A binder for this site on a Kazal-like domain-containing protein from Bacteroidota had to solve two chemical problems at once. Loops and a neighbouring helix presented hydrophobic side chains to be covered, while backbone groups among them needed hydrogen-bond partners wherever water was shut out. All structures here, and every gain, loss or tie, were computed rather than measured.

Target sequence: MKTKSFIIALFALLMMSFQCEEQNPADEVLADCIDPELIRKDMACLMIYDPVCGCDGKTYGNSCLAGISGVKSFEKGECPK

Starting antibody Fv: VH: EVQLQQSGAELVRPGALVKLSCKASGFDLTTFYIHWVKQRPEQGLELIGWILPLNGKAIYDPKFQDKASITADTSSNTAYLQLSSLTSEDTAVYYCARLGWGQKLYWGQGTTLTVSS VL: DIKMTQSPSSMSASLGESVTITCKASRDADKYVSWYQQKPWKSPKTLIYYADNLEDGVPSRFSGSGSGQDYSLTISSLESDDTATYYCLQVSKDTMTFGSGTKLELK

Co-folded model of the target and the binder:
Amino acid sequence: MKTKSFIIALFALLMMSFQCEEQNPADEVLADCIDPELIRKDMACLMIYDPVCGCDGKTYGNSCLAGISGVKSFEKGECPK
Amino acid sequence: EVQLQQSGAELVRPGALVKLSCKASGFDLTTFYIHWVKQRPEQGLELIGWILPLNGKAIYDPKFQDKASITADTSSNTAYLQLSSLTSEDTAVYYCARLGWGQKLYWGQGTTLTVSS
Amino acid sequence: DIKMTQSPSSMSASLGESVTITCKASRDADKYVSWYQQKPWKSPKTLIYYADNLEDGVPSRFSGSGSGQDYSLTISSLESDDTATYYCLQVSKDTMTFGSGTKLELK
Repeated sequence: MKTKSFIIALFALLMMSFQCEEQNPADEVLADCIDPELIRKDMACLMIYDPVCGCDGKTYGNSCLAGISGVKSFEKGECPK
Repeated sequence: EVQLQQSGAELVRPGALVKLSCKASGFDLTTFYIHWVKQRPEQGLELIGWILPLNGKAIYDPKFQDKASITADTSSNTAYLQLSSLTSEDTAVYYCARLGWGQKLYWGQGTTLTVSS
Repeated sequence: DIKMTQSPSSMSASLGESVTITCKASRDADKYVSWYQQKPWKSPKTLIYYADNLEDGVPSRFSGSGSGQDYSLTISSLESDDTATYYCLQVSKDTMTFGSGTKLELK
């Protein structure tokens, strides 16, 4: 009985640890960066290239494109390479 | 770095349908406008239209509204130009392009389409 | 939308001469005009962007100028490699428009 309990508990710890290791910081950054309430799929943006770097690490062609994608914050210019 | 790689030459019959591809590398095409441009032999450059892949919304020059269908697949980072009811007037090189700094274009290498009976 | 009137449609010139190609916009283009060189079987190559900025790797004998409605490309000291067709492009917030092209041939 106790031996079975240790094996089950160790297996559960391994599965929890395995799941945590698969959690990747980029996924958390995307969740904090993108606000679904800001997404405007039907909105038109100007096509002028005036790039910004979004908090998601992606370059957007202009601030309007970042905004309609739901990006909460961005900085002027292309993202660093 | 920014590259647009277009599909290979096509030889097709009149009345057929063709779908040309433009694969982006060096950027995520989702949040950039992709333009399509036509050039008939010994002729100038004509804008067909453009798409914002984020929302799939395509805008067409009126001359091409009943000829062209522009789509994109963000998962493959690829834009497409579909041409229907092909005639000899559709024989041309087709370019995809993206705007860059100073509103210059980054050009794909072009795809030659030949419509021949 | 903005219309672009490019002239001349063709020209012949001698090696070492200076030539100027013009594009006139139907309204203020805000310097969003670029110039391209195209050789047979090749995609267009950027020469000038934002009216007067020389693209990296393009010889300094190419220059652009203009503002408002009037833009030009000047090629000083023509070389045989300059035989090509030249296009202007205007970009607005709503669309883009190509000039009709200028074929340059050497005498």

Residues are numbered sequentially along each chain, not by an antibody scheme. Each trial was built on and compared with the template, the best design up to that point.

## Trial 1: heavy-chain Y33->S

Heavy-chain Y33, in CDR-H1, hydrogen-bonded to the backbone of target C45 and lay against L46 and M47. With Y33->S, the predicted affinity fell, and the template was kept. No reliable pose emerged, possibly because serine was too small to cover this hydrophobic patch.

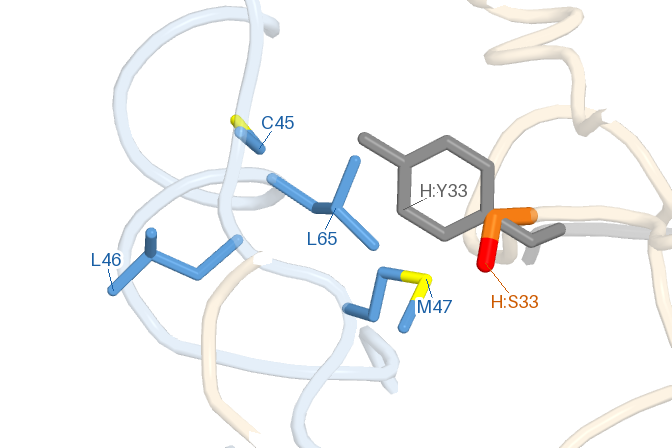
Heavy-chain Y33->S near target C45, L46, M47 and L65, with the old side chain gray, the new one orange and the target blue. The close-ups each come from a single predicted structure, whose polar contacts are dashed; only those that persist from model to model count as bonds in the text.

## Trial 2: heavy-chain D28->E and L54->F

Heavy-chain D28 (CDR-H1) formed a salt bridge with target K58, and heavy-chain L54 (CDR-H2) touched I68 on the target's helix. The pair likely favored complex formation, and both mutations entered the template. E28 kept the salt bridge and also rested against K58. F54 spanned target K41, I68 and S69, and its backbone hydrogen-bonded to K41. Both larger side chains covered more surface, but their contributions could not be separated.

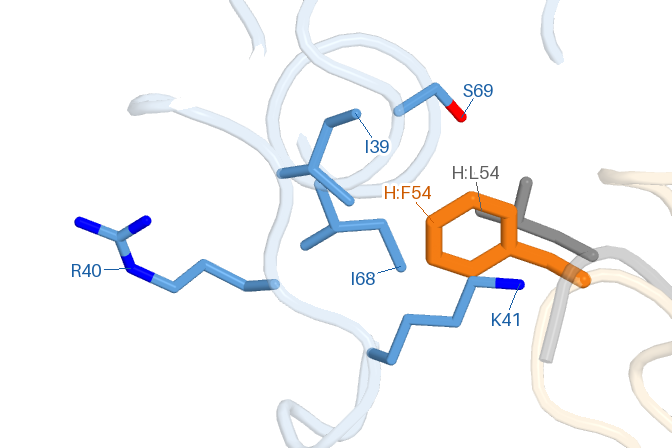
Heavy-chain L54->F beside target I39, R40, K41, I68 and S69.

## Trial 3: heavy-chain Y33->F

In this template, heavy-chain Y33 bonded to the backbone of target C45 and touched M47. Predicted engagement by the Y33->F variant intensified, and the mutation was carried forward. F33 gave up the hydrogen bond but contacted target C45, L46, M47 and L65. Without a hydroxyl to position, the ring may have settled more fully into the nonpolar patch.

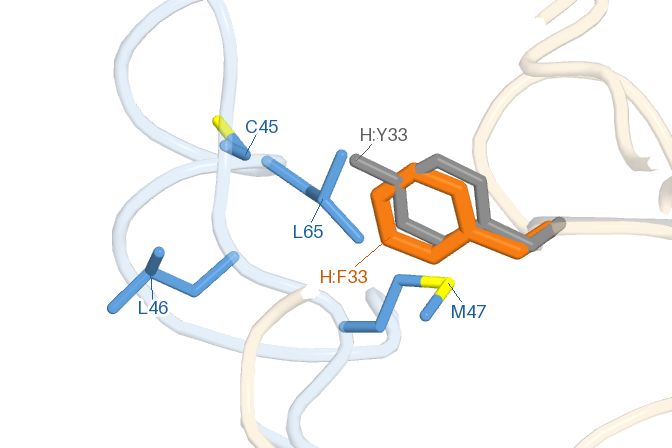
Heavy-chain Y33->F among target C45, L46, M47 and L65.

## Trial 4: light-chain S92->T

Light-chain S92, in CDR-L3, only grazed target M47 and I48. The binder with S92->T was expected to bind about as avidly as the template, which stayed. T92 made no lasting contact, so its extra methyl group apparently had nothing to cover.

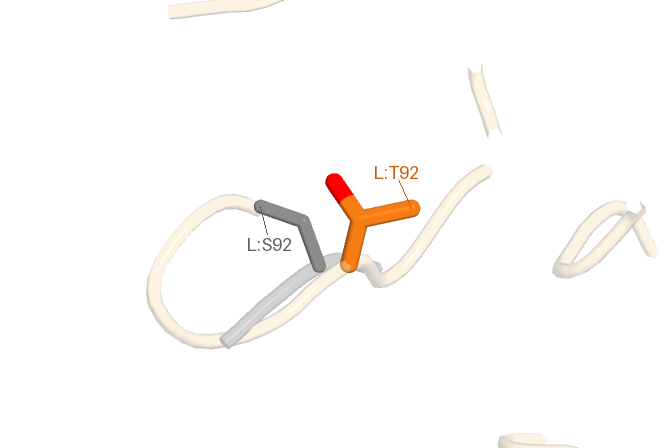
Light-chain S92->T, with no target residue near enough to be drawn.

## Trial 5: light-chain K93->G

Light-chain K93 lay against target L46 and I48 and made a backbone-to-backbone hydrogen bond with M47. The computed effect of K93->G on engagement was negligible, and lysine was retained. Glycine lost the side-chain contacts but kept the bond, suggesting that the side chain contributed little.

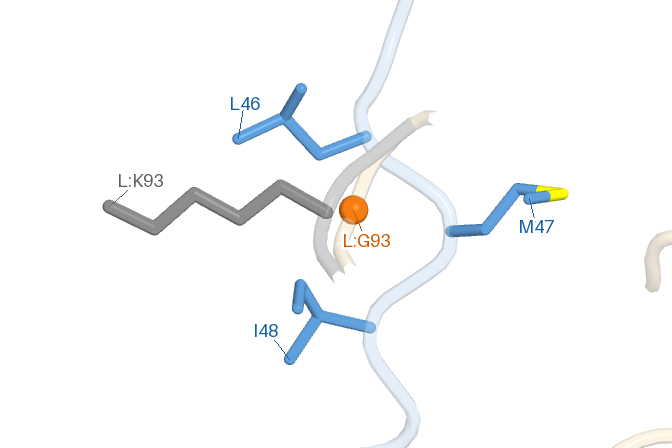
Light-chain K93->G next to target L46, M47 and I48.

## Trial 6: heavy-chain F33->Y and light-chain S92->D

Heavy-chain F33 covered target C45, L46, M47 and L65, while light-chain S92 brushed M47 and I48. This variant was predicted to bind more loosely than the template and was dropped. Y33 regained its bond to the C45 backbone but packed only against M47 and L65, and D92 stayed peripheral. Trial 3 pointed to the tyrosine as the likely cause, though a cost from the aspartate could not be excluded.

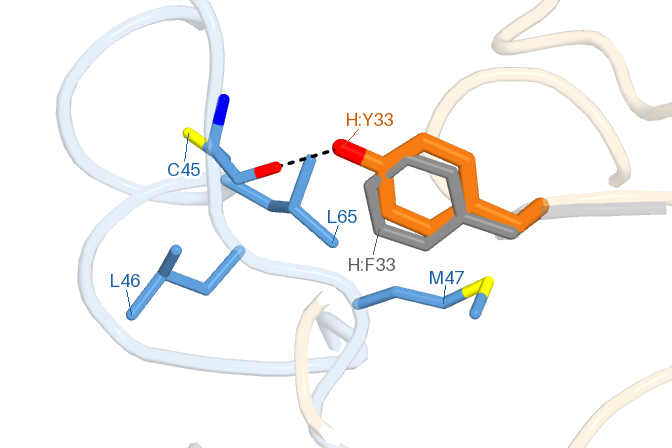
Heavy-chain F33->Y with target C45, L46, M47 and L65.

## Trial 7: heavy-chain F33->L

Leucine replaced the heavy-chain F33 ring that lay over target C45, L46, M47 and L65. The predicted affinity fell sharply, so phenylalanine stayed. L33 reached only M47 and L65. Heavy-chain F54 and N55 lost target K41, and heavy-chain R98 lost its bond to target Y49, although heavy-chain T31 and L52 gained contacts. Hydrophobicity alone seemed insufficient without the breadth of a ring.

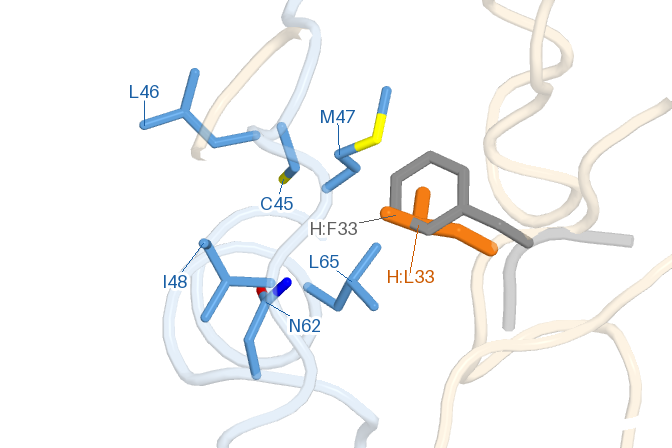
Heavy-chain F33->L amid target C45, L46, M47, I48, N62 and L65.

## Trial 8: heavy-chain Q103->I

Heavy-chain Q103, in CDR-H3, hydrogen-bonded to the backbone of target M47 and Y49 and touched I48. Q103->I likely disfavored complex formation strongly and was discarded. The variant could not be placed with confidence. Isoleucine has no side-chain donor or acceptor, so it may have left this backbone without a partner.

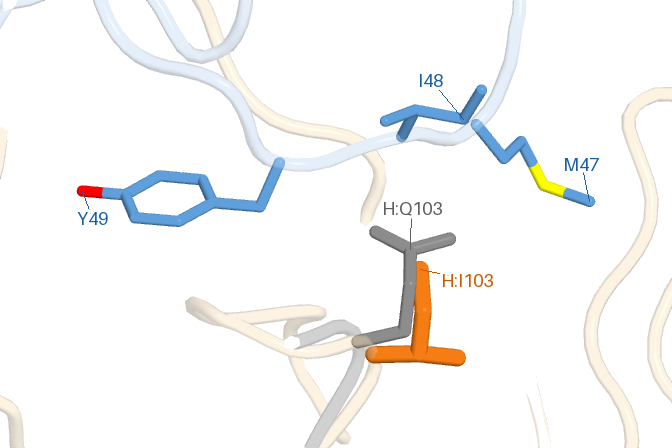
Heavy-chain Q103->I alongside target M47, I48 and Y49.

## Trial 9: heavy-chain G100->S

Heavy-chain G100, also in CDR-H3, made only glancing contact with target Y49. Modelled engagement by the G100->S variant waned, and the template stood. Serine added no contact, and heavy-chain R98 lost its hydrogen bond to Y49. The loop may have needed glycine's small size or backbone freedom.

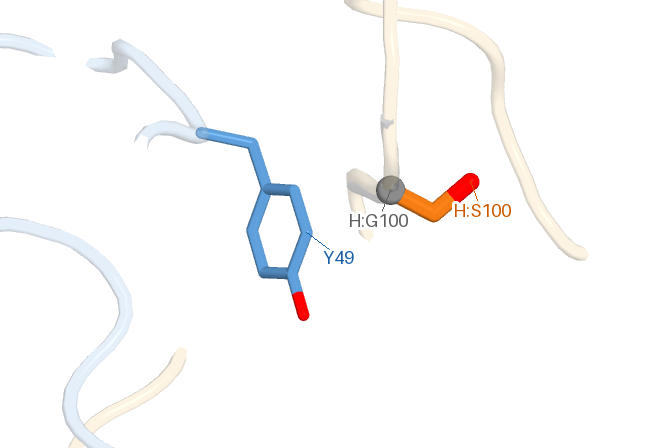
Heavy-chain G100->S near target Y49.

## Trial 10: heavy-chain F54->I and L99->K

Heavy-chain F54 covered target K41, I68 and S69, and heavy-chain L99 (CDR-H3) touched M47. The binder with both mutations was expected to bind far less avidly than the template, and neither was kept. I54 no longer reached K41. K99 contacted target M47 and Y49 and bonded to the M47 backbone, which heavy-chain Q103 released. Despite new hydrogen bonds from heavy-chain T31 and N55, losing the ring, placing a charge among nonpolar groups, or both may have been costly.

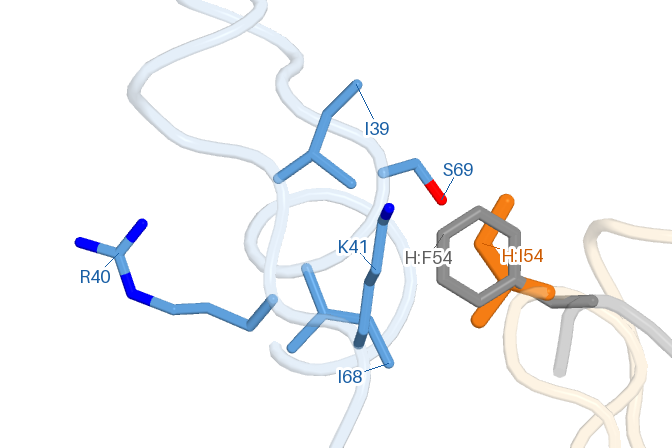
Heavy-chain F54->I beside target I39, R40, K41, I68 and S69.

## Trial 11: heavy-chain F32->I

Heavy-chain F32, in CDR-H1, rested on target Y49, T59 and G61. The computed effect of F32->I was improved engagement, and it joined the template. I32 touched only Y49, but heavy-chain T31 gained hydrogen bonds to the backbone of target T59 and G61. Heavy-chain Q103 traded its M47 bond for packing against Y49. The smaller side chain may have let CDR-H1 settle against the target's strand, although the same T31 bonds had appeared in weaker variants.

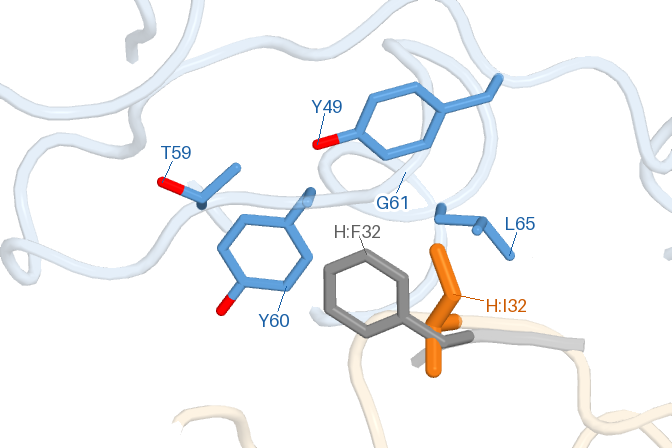
Heavy-chain F32->I near target Y49, T59, Y60, G61 and L65.

## Trial 12: light-chain D30->K and K93->E

Light-chain D30 (CDR-L1) had no persistent target contact, while light-chain K93 touched target L46 and I48 and bonded to M47 through its backbone. In predicted binding, the variant was probably indistinguishable from the template, which remained. K30 stayed clear of the target, and E93 reproduced lysine's contacts. Neither charge appeared to have a partner.

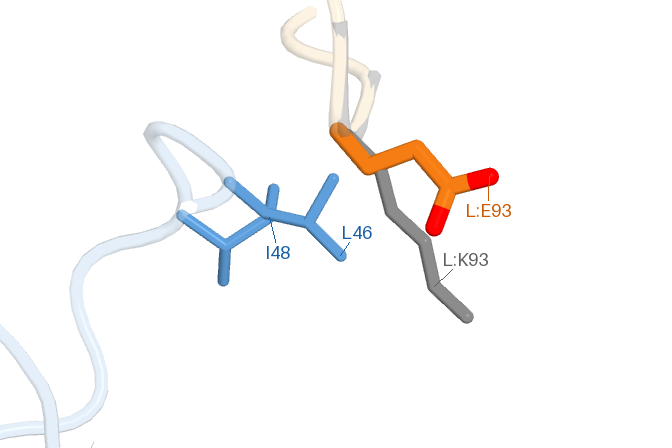
Light-chain K93->E next to target L46 and I48.

## Trial 13: light-chain S92->F

Light-chain S92 still skimmed target M47 and I48. With S92->F, the predicted affinity stayed about where it was, and serine was kept. The ring found no stable contact. Heavy-chain Q103 and T31 adjusted their contacts and light-chain M96 lost target M47, apparently with little net effect.

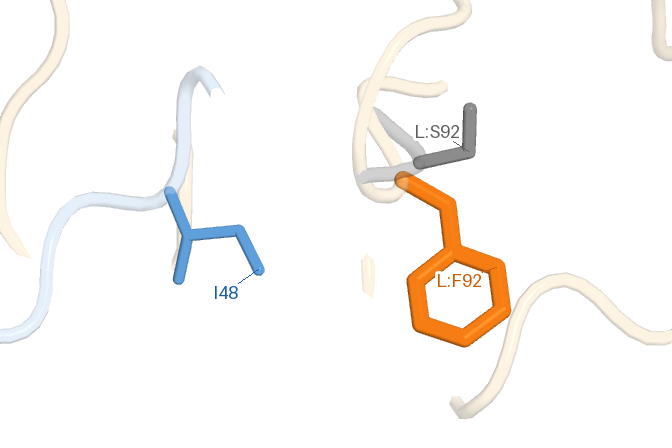
Light-chain S92->F near target I48.

## Trial 14: heavy-chain T31->S and Q103->Y

Heavy-chain T31 touched target K58 and Y60 and bonded to the backbone of T59 and G61. Heavy-chain Q103 touched target I48 and Y49 and bonded to the Y49 backbone. The pair likely disfavored complex formation strongly and was rejected. The pose shifted: S31 moved to target G67, and Y103 touched A44 and bonded to the C45 backbone. Heavy-chain I32 and N55 also lost their contacts. Trial 8 made the loss of glutamine a plausible cause, but T31->S was never tested alone.

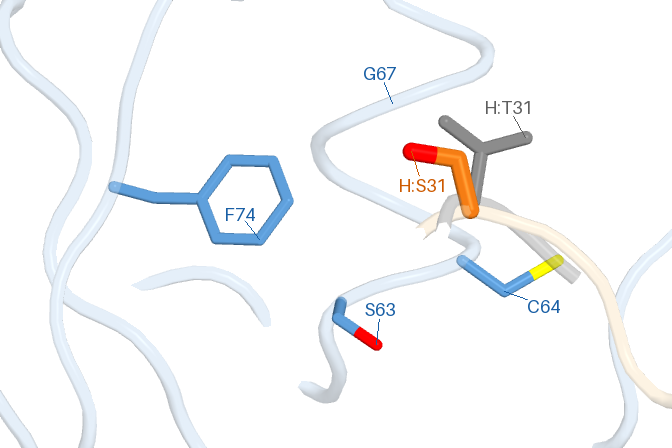
Heavy-chain T31->S near target S63, C64, G67 and F74, with the old binder laid onto the new pose.

## Trial 15: heavy-chain T31->F and L52->A

Heavy-chain T31 contacted target K58 through G61, and heavy-chain L52 (CDR-H2) lay against L65. Predicted engagement by the double variant waned, leaving the template unchanged. F31 kept most contacts but lacked the hydroxyl that had bonded to T59, and A52 scarcely reached L65. Heavy-chain F54 traded target K41 for I39, and heavy-chain I32 lost Y49. Either mutation could have been responsible, and a new salt bridge from heavy-chain E1 to target K81 evidently did not compensate.

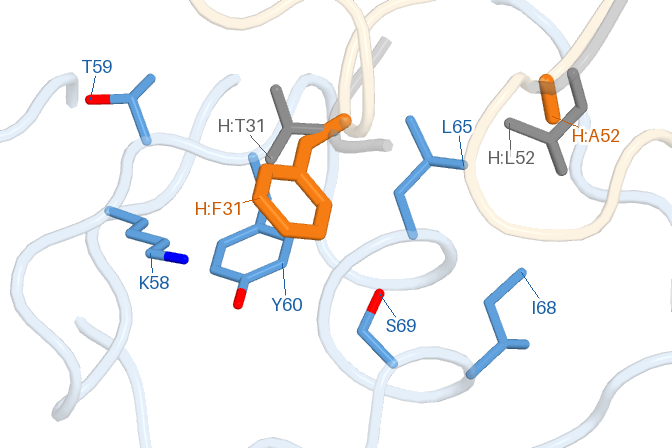
Heavy-chain T31->F and L52->A with target K58, T59, Y60, L65, I68 and S69.

## Trial 16: heavy-chain F33->L

Heavy-chain F33, still covering target C45, L46, M47 and L65, was changed to leucine again, now beside I32. This binder was expected to bind less avidly than the template and was not adopted. The predicted loss was clear, though smaller than in trial 7. L33 again reached only M47 and L65, while heavy-chain L52 picked up target C45, and heavy-chain F54 and N55 moved from K41 to I39 and R40. The patch again seemed to need a ring.

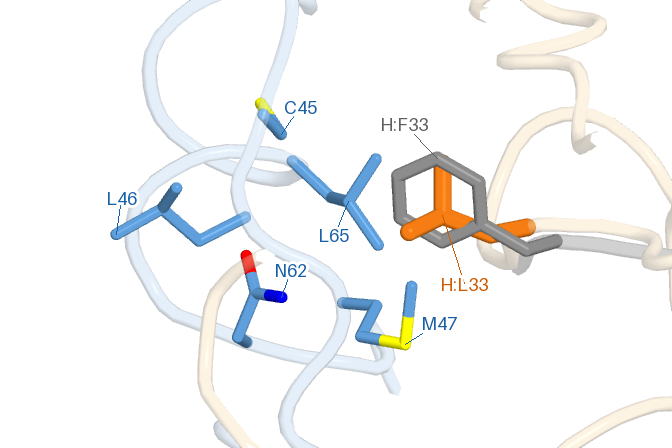
Heavy-chain F33->L among target C45, L46, M47, N62 and L65.

## The resulting design

The best design came from trial 11 and carried heavy-chain D28->E, F32->I, Y33->F and L54->F. It was predicted to bind far better than the start, with a confidently modelled interface.

Final sequence: VH: EVQLQQSGAELVRPGALVKLSCKASGFELTTIFIHWVKQRPEQGLELIGWILPFNGKAIYDPKFQDKASITADTSSNTAYLQLSSLTSEDTAVYYCARLGWGQKLYWGQGTTLTVSS VL: DIKMTQSPSSMSASLGESVTITCKASRDADKYVSWYQQKPWKSPKTLIYYADNLEDGVPSRFSGSGSGQDYSLTISSLESDDTATYYCLQVSKDTMTFGSGTKLELK

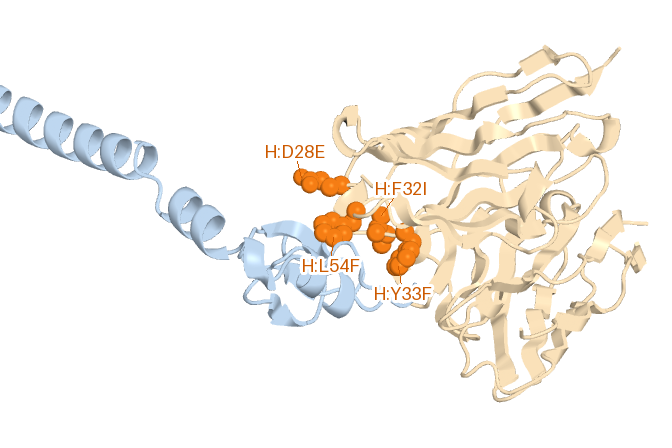
The whole final complex, with the target pale blue, the binder pale orange and the side chains that differ from the start as orange spheres.

## What the target wanted

The predictions favored a hydrophobic centre bordered by hydrogen bonds to the target's backbone. Phenylalanine at heavy-chain 33 covered target C45, L46, M47 and L65 and outperformed tyrosine, leucine and serine. Heavy-chain 103 did best with glutamine, bonded to the backbone of target Y49. Heavy-chain 32 preferred isoleucine to phenylalanine, and heavy-chain 100 preferred glycine to serine.

Evidence from paired mutations was less direct. It favored heavy-chain E28 facing target K58, T31 bonding to the backbone of target T59 and G61, and F54 spanning target K41 and I68. It also supported keeping heavy-chain L52 and L99 against target L65 and M47.

Light-chain 30, 92 and 93 offered no predicted gain from the changes tried, with position 93 seemingly acting through its backbone. The changes to avoid were shrinking or hydroxylating the heavy-chain F33 ring, replacing heavy-chain Q103 with a hydrophobic or bulky residue, and adding a side chain at heavy-chain G100.